# Designing a minibinder for a helical surface of KmtR

How does a small protein hold on to a surface where nonpolar side chains lie among charged and polar ones? That is the problem at this mostly helical site on the HTH-type transcriptional regulator KmtR. Covering nonpolar groups is generally favorable, but polar groups that lose their water need new partners. All structures and outcomes here come from computer prediction, not measurement, and real binding may differ.

Target sequence: MDPMTEAAAPAVAPAASLSHPVEPDQERLDTATETFRMLADPTRLHILWILTRGEADVTALIEQTGGSRTAVSQHLAKLRFTGLVDTRKEGRRVIYRIHDGHLSRLILEGINHADHVVTGEPPHA

Starting binder, 75 residues: SKKEIIEKLKKLAKKAVYYLENGEYDKAEDTIDEIASILRSAGKKEKNEYFDIVAAELKKSGNEEALDLFFSAFQ

Structure prediction before any mutation:
Amino acid sequence: MDPMTEAAAPAVAPAASLSHPVEPDQERLDTATETFRMLADPTRLHILWILTRGEADVTALIEQTGGSRTAVSQHLAKLRFTGLVDTRKEGRRVIYRIHDGHLSRLILEGINHADHVVTGEPPHA
Amino acid sequence: SKKEIIEKLKKLAKKAVYYLENGEYDKAEDTIDEIASILRSAGKKEKNEYFDIVAAELKKSGNEEALDLFFSAFQ
């Protein structure tokens, strides 16, 4: 009895010419570029990563990042204004959260990639 | 034009600082609201650039109250 039956090889993929992915238009390229530009700041990226873990107010974000009130407040205002985070009021506090799950996954994949680089993954696999 | 909008934003930022330094808080708030309106009407790419220009102008003034007022417009 052979317990190691290999799964059937997948069928030949559909004809590549019929499944060609649609190239993004300029509006989508510009939008994605602005999103990446917003991620290209270590403090802003740190804020966004914290928000992937749960919502927070400005005081919690200052404490966790070690940034100044002014710097963190500017980053948050810019993130809110550009639509990468949403807010709601809870009494006198403003609570920040990541806009959507796509953004959360983008941030987490970026950090995962950085961890791979830092831990010294061999350059030849 | 983009150049004219940037010049207007810088003038409004300086005016907001002037009003705050002279204790004219209602006028400063109105001026910040005008800046925010211009930013909200801008195209997506220009919003980032215009935000940074206003923030830089306000930082150059050294007036922390002006910065706080500006950031609060986007809470």

At the start, the binder's Leu39, Lys47, Phe51 and Phe74 gather around target Phe81, and its Phe71 lies against target Ser73, Gln74 and Ala77. Binder Asp52 forms a salt bridge with target Lys78, while binder Lys59 and Glu64 hydrogen-bond to target Gln74 and Thr70, respectively. Each design mutates the running best, initially this starting binder.

## Design 1: Lys47His

What's the likely effect of Lys47His?

Likely no real change in binding, and the mutation is not kept. On binder helix 3, histidine rests against target Phe81 as lysine does, suggesting that a flat ring can stand in for lysine's flexible chain.

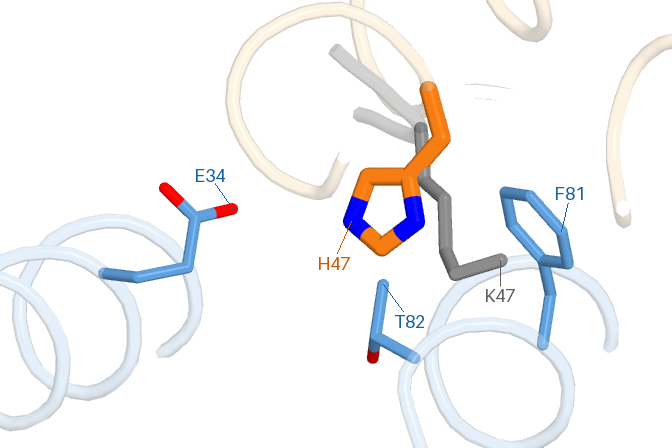
Lys47His is shown with the old side chain in gray, the new one in orange, and target Glu34, Phe81 and Thr82 in blue. The close-ups each come from a single predicted structure, whose polar contacts are dashed; the text counts only contacts that most of the models share.

## Design 2: Phe51His

True or false: would Phe51His boost affinity for the target?

False; predicted affinity falls sharply. Phe51, on helix 3, lies against target Ala77, Lys78 and Phe81, whereas the histidine variant has no reliably predicted binding position. A smaller, more polar ring probably covers this nonpolar patch poorly.

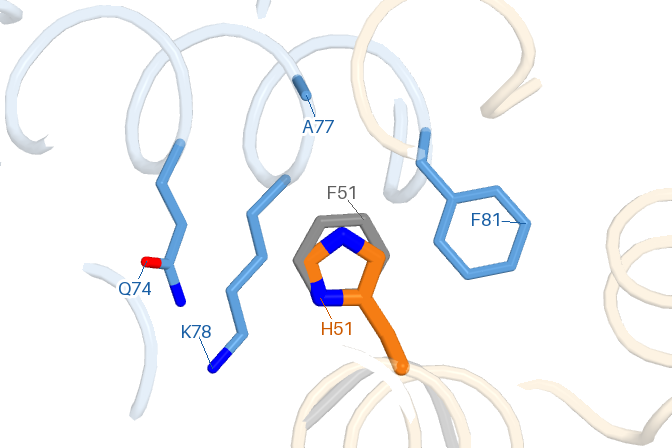
Phe51His is overlaid on the earlier design's pose, beside target Gln74, Ala77, Lys78 and Phe81.

## Design 3: Phe74Tyr

What, in brief, does Phe74Tyr mean for binding?

Reduced binding is predicted. On binder helix 4, phenylalanine touches target Ala77 and Phe81, but tyrosine keeps only Phe81. New contacts elsewhere (binder Lys44, Lys45 and Phe51 with target Thr31, Glu34 and Gln74, respectively) do not compensate. The added hydroxyl may shift how the binder sits.

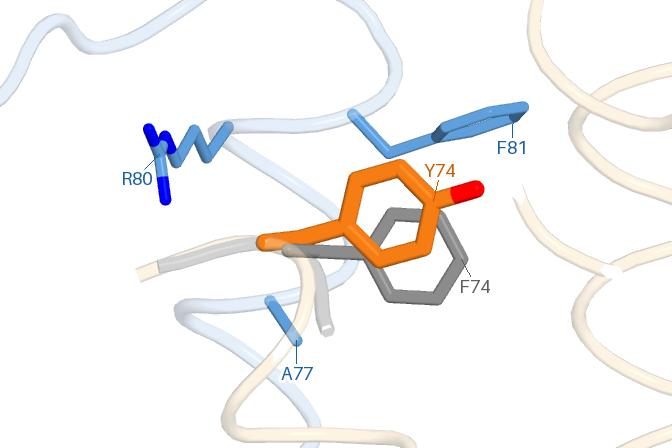
Phe74Tyr appears with target Ala77, Arg80 and Phe81.

## Design 4: Phe51Ile

Is Phe51Ile better, worse or the same as the running best?

Far worse, by prediction. Without the ring that meets target Ala77, Lys78 and Phe81, the binder's placement becomes uncertain. Isoleucine is also nonpolar, so phenylalanine's size and flat shape seem to matter too.

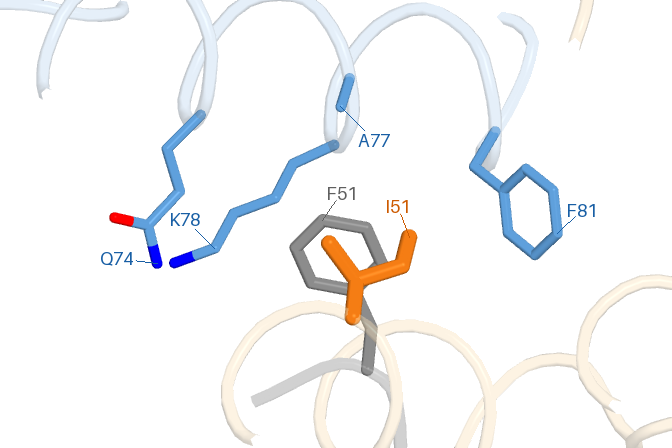
Phe51Ile is drawn with target Gln74, Ala77, Lys78 and Phe81.

## Design 5: Arg40Ser + Phe51Glu

What is Arg40Ser + Phe51Glu likely to do?

Likely a large loss in binding, with no dependable model of the complex. Arg40, on helix 2, only grazes target Phe81. Glutamate at binder position 51 would bring a charge against target Ala77 and Phe81, a plausible cause, though the two mutations are not tested separately.

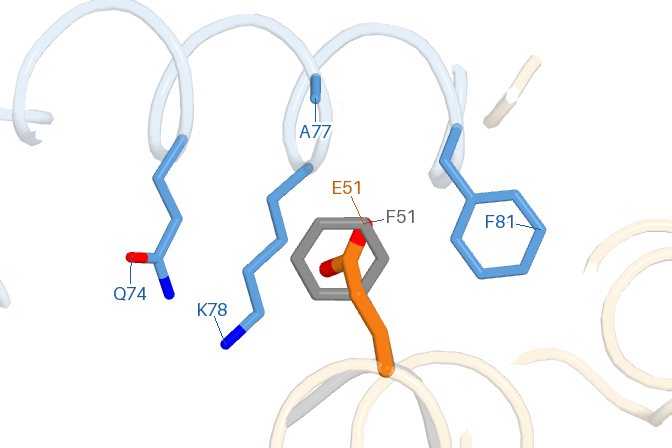
Phe51Glu is overlaid on the earlier design's pose, near target Gln74, Ala77, Lys78 and Phe81.

## Design 6: Phe71Tyr

Is it true that Phe71Tyr would raise affinity?

No; computed affinity drops steeply. Phe71, on helix 4, sits against target Ser73, Gln74 and Ala77, and with tyrosine the binder cannot be placed with confidence. Despite the polar neighbors, the hydroxyl may find neither room nor a partner.

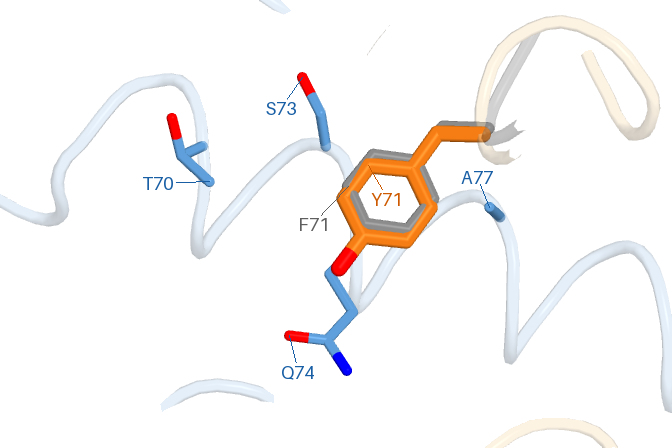
Phe71Tyr appears with target Thr70, Ser73, Gln74 and Ala77.

## Design 7: Leu67Phe + Phe71Trp

How would you sum up the effect of Leu67Phe + Phe71Trp?

Greatly reduced binding is expected, and the bound arrangement is unresolved. Both helix 4 side chains grow: Leu67, which brushes target Thr70, and Phe71, which meets target Ser73, Gln74 and Ala77. Crowding is possible, but neither mutation can be blamed alone.

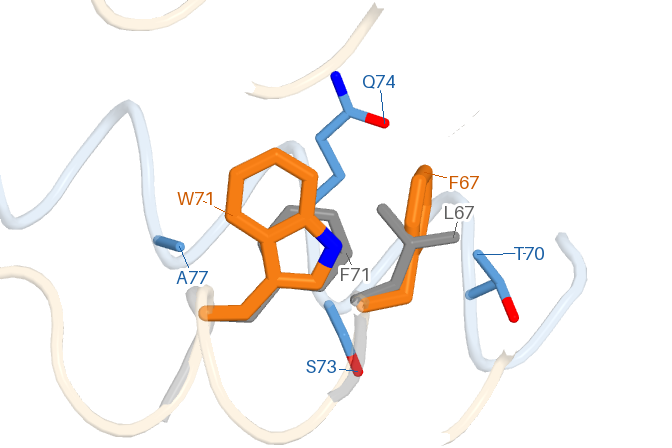
Leu67Phe + Phe71Trp is overlaid on the earlier design's pose, with target Thr70, Ser73, Gln74 and Ala77.

## Design 8: Gln75Val

Can you tell me how Gln75Val compares with the running best?

About the same in predicted binding, so glutamine stays. The binder's last residue touches target Val94, on a strand, in either form. That contact apparently does not need glutamine's amide.

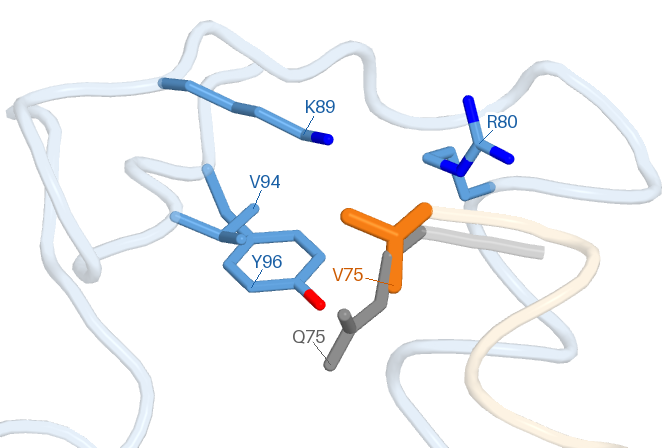
Gln75Val is shown with target Arg80, Lys89, Val94 and Tyr96.

## Design 9: Leu39Ala

What's the likely effect of Leu39Ala?

Likely a loss in binding. Leucine reaches from helix 2 to target Phe81, and the alanine variant has no well-defined position on the target. A methyl group is probably too short to help enclose that ring.

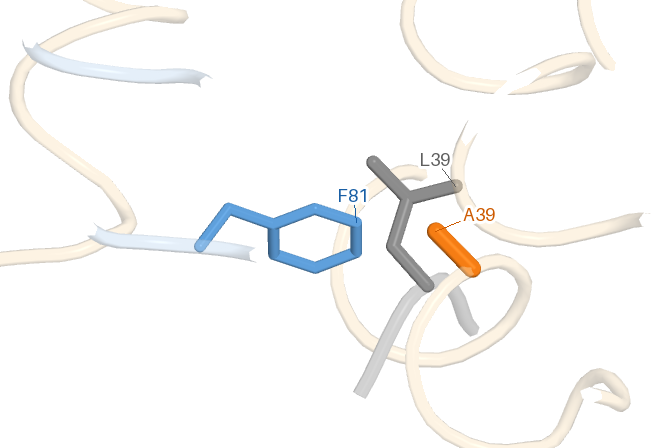
Leu39Ala is drawn with target Phe81.

## Design 10: Lys59Tyr

True or false: would Lys59Tyr increase affinity?

False; modelled affinity goes down. Lys59, on helix 3, hydrogen-bonds to target Gln74, while tyrosine leaves the complex uncertain. Its rigid ring may be unable to put a hydrogen-bonding group where flexible lysine can.

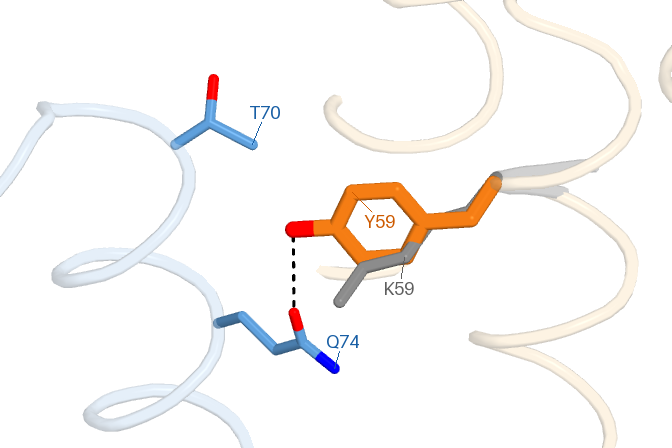
Lys59Tyr appears with target Thr70 and Gln74.

## Design 11: Lys47Ile

In short, what is the consequence of Lys47Ile?

Weaker predicted binding. Lysine leans on target Phe81, but isoleucine yields no trustworthy arrangement. Since histidine is tolerated here, the trouble may be isoleucine's branching near the backbone or its lack of a polar group.

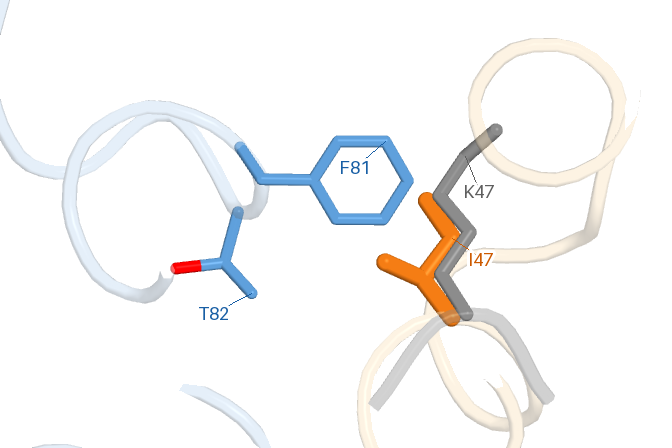
Lys47Ile is shown with target Phe81 and Thr82.

## Design 12: Leu67Met

Does Leu67Met fare better than the running best, worse or the same?

Worse, according to the prediction, and the binder's position is in doubt. Leu67 only skims target Thr70 from helix 4, so the contacts do not explain this loss.

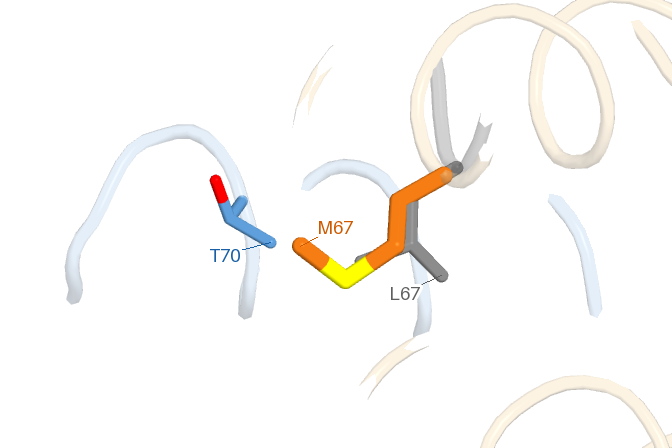
Leu67Met is drawn with target Thr70.

## Design 13: Asp52Glu + Gln75Met

What should we expect from Asp52Glu + Gln75Met?

Likely a large loss in binding, with no convincing complex. Beforehand, Asp52 on helix 3 pairs with target Lys78, and the terminal Gln75 touches target Val94. Glutamate keeps the charge, but its extra length could misalign the salt bridge; methionine may also contribute.

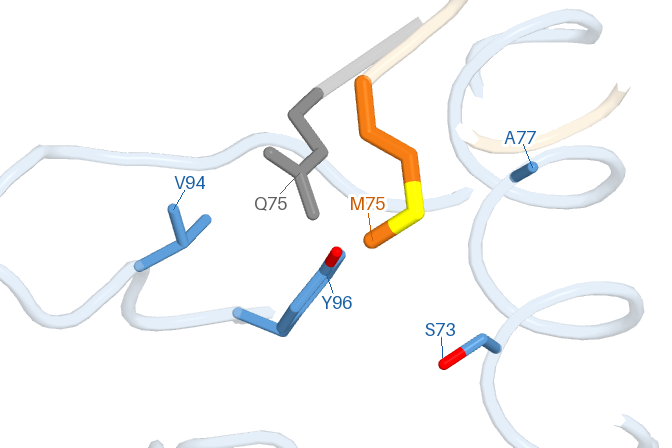
Gln75Met appears with target Ser73, Ala77, Val94 and Tyr96.

## Design 14: Gly43Pro

Is it true that Gly43Pro would boost affinity?

Yes, predicted affinity goes up, and this design replaces the starting binder as the running best. Neither residue at this loop position keeps contact with the target, so contacts offer no explanation. Proline restricts the backbone and may steady the link between binder helices 2 and 3.

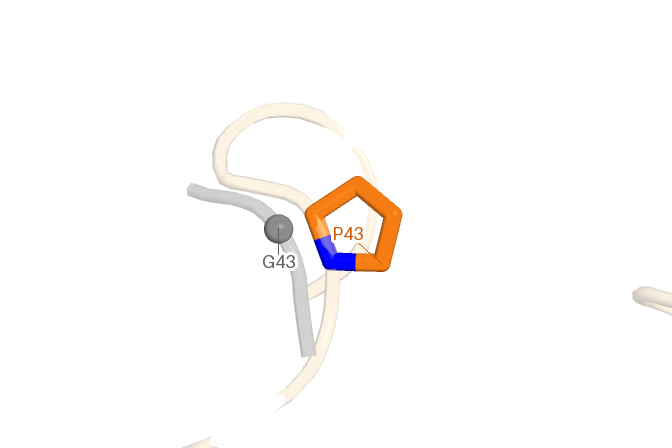
Gly43Pro is shown with no target residue near enough to draw.

## Design 15: Phe51Arg

What, does Phe51Arg do to binding?

Greatly reduced binding is predicted relative to the running best, which carries Pro43. Phenylalanine's fit against target Ala77, Lys78 and Phe81 gives way to an uncertain placement. Arginine's positive charge probably suits neither the nonpolar patch nor target Lys78.

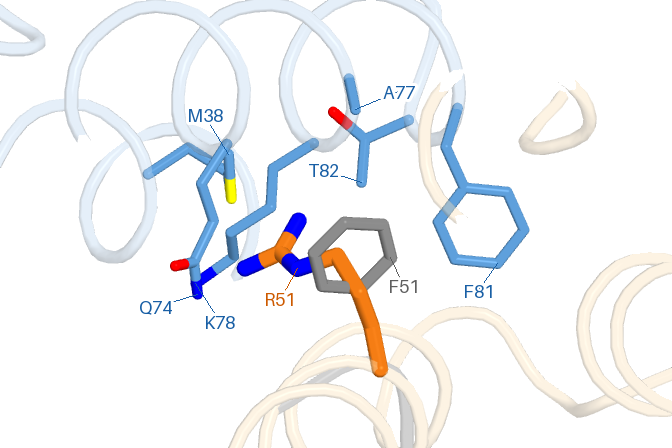
Phe51Arg is overlaid on the earlier design's pose, among target Met38, Gln74, Ala77, Lys78, Phe81 and Thr82.

## Design 16: Asn48Ala

Is Asn48Ala better, worse or the same as the running best?

Better in predicted binding, so Ala48 is carried forward with Pro43. Asparagine on helix 3 hydrogen-bonds to target Glu34, whereas alanine lightly touches target Met38, Lys78 and Thr82. The lost bond may be worth little in competition with water, and alanine's preference for helices may help.

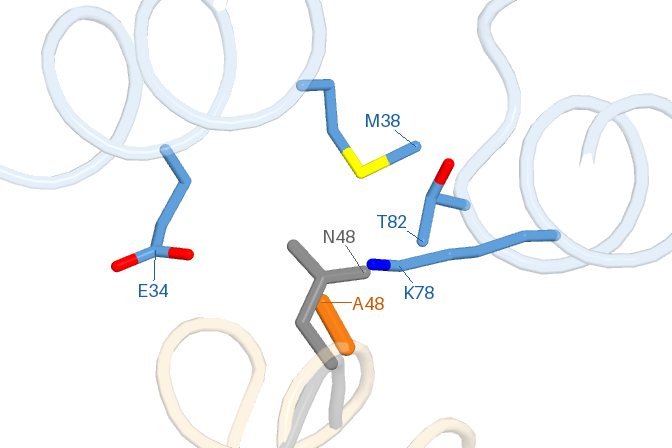
Asn48Ala is drawn with target Glu34, Met38, Lys78 and Thr82.

## Design 17: Lys47His + Asp68Met

What's the likely effect of Lys47His + Asp68Met?

Likely a large gain in binding, and both mutations are kept. His47 preserves the contact with target Phe81. On helix 4, Asp68 has no lasting target contact, but methionine settles against target Ser73. Lys47His alone changes little in design 1, which points to the longer, uncharged Met68, although that earlier design lacks Pro43 and Ala48.

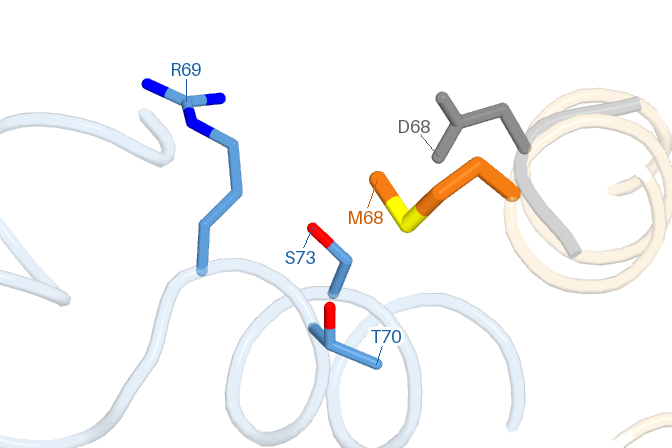
Asp68Met appears with target Arg69, Thr70 and Ser73.

## Which design is best overall?

Design 17, carrying Gly43Pro + Lys47His + Asn48Ala + Asp68Met, is predicted to bind far better than the starting binder, and its interface is modelled with confidence.

Final sequence: SKKEIIEKLKKLAKKAVYYLENGEYDKAEDTIDEIASILRSAPKKEHAEYFDIVAAELKKSGNEEALMLFFSAFQ

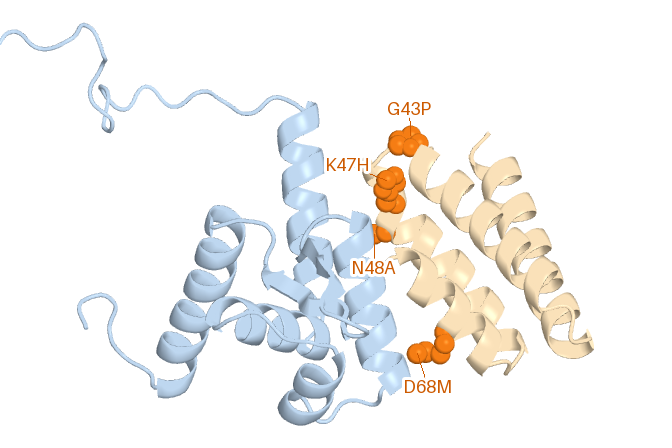
The whole final complex shows the target in pale blue, the binder in pale orange, and side chains that differ from the start as orange spheres.

## What does this target want from a binder?

The predictions favor a close nonpolar fit around target Ala77 and Phe81, supplied by phenylalanines at binder positions 51, 71 and 74 and leucine at 39. Lysine or histidine serves at 47. Around this core, the best design retains binder Asp52, Lys59 and Glu64 as polar partners for target Lys78, Gln74 and Thr70, though only Lys59 is tested alone.

They also favor proline in the binder's loop at 43, alanine at 48 and, alongside His47, methionine at 68 reaching target Ser73. Binder position 75 accepts glutamine or valine.

In the binder, the predictions argue most strongly against polar, charged or branched replacements for Phe51 and against enlarging Phe71. They also disfavor tyrosine at 59 or 74, alanine at 39, isoleucine at 47, methionine at 67, and the pairing Asp52Glu + Gln75Met.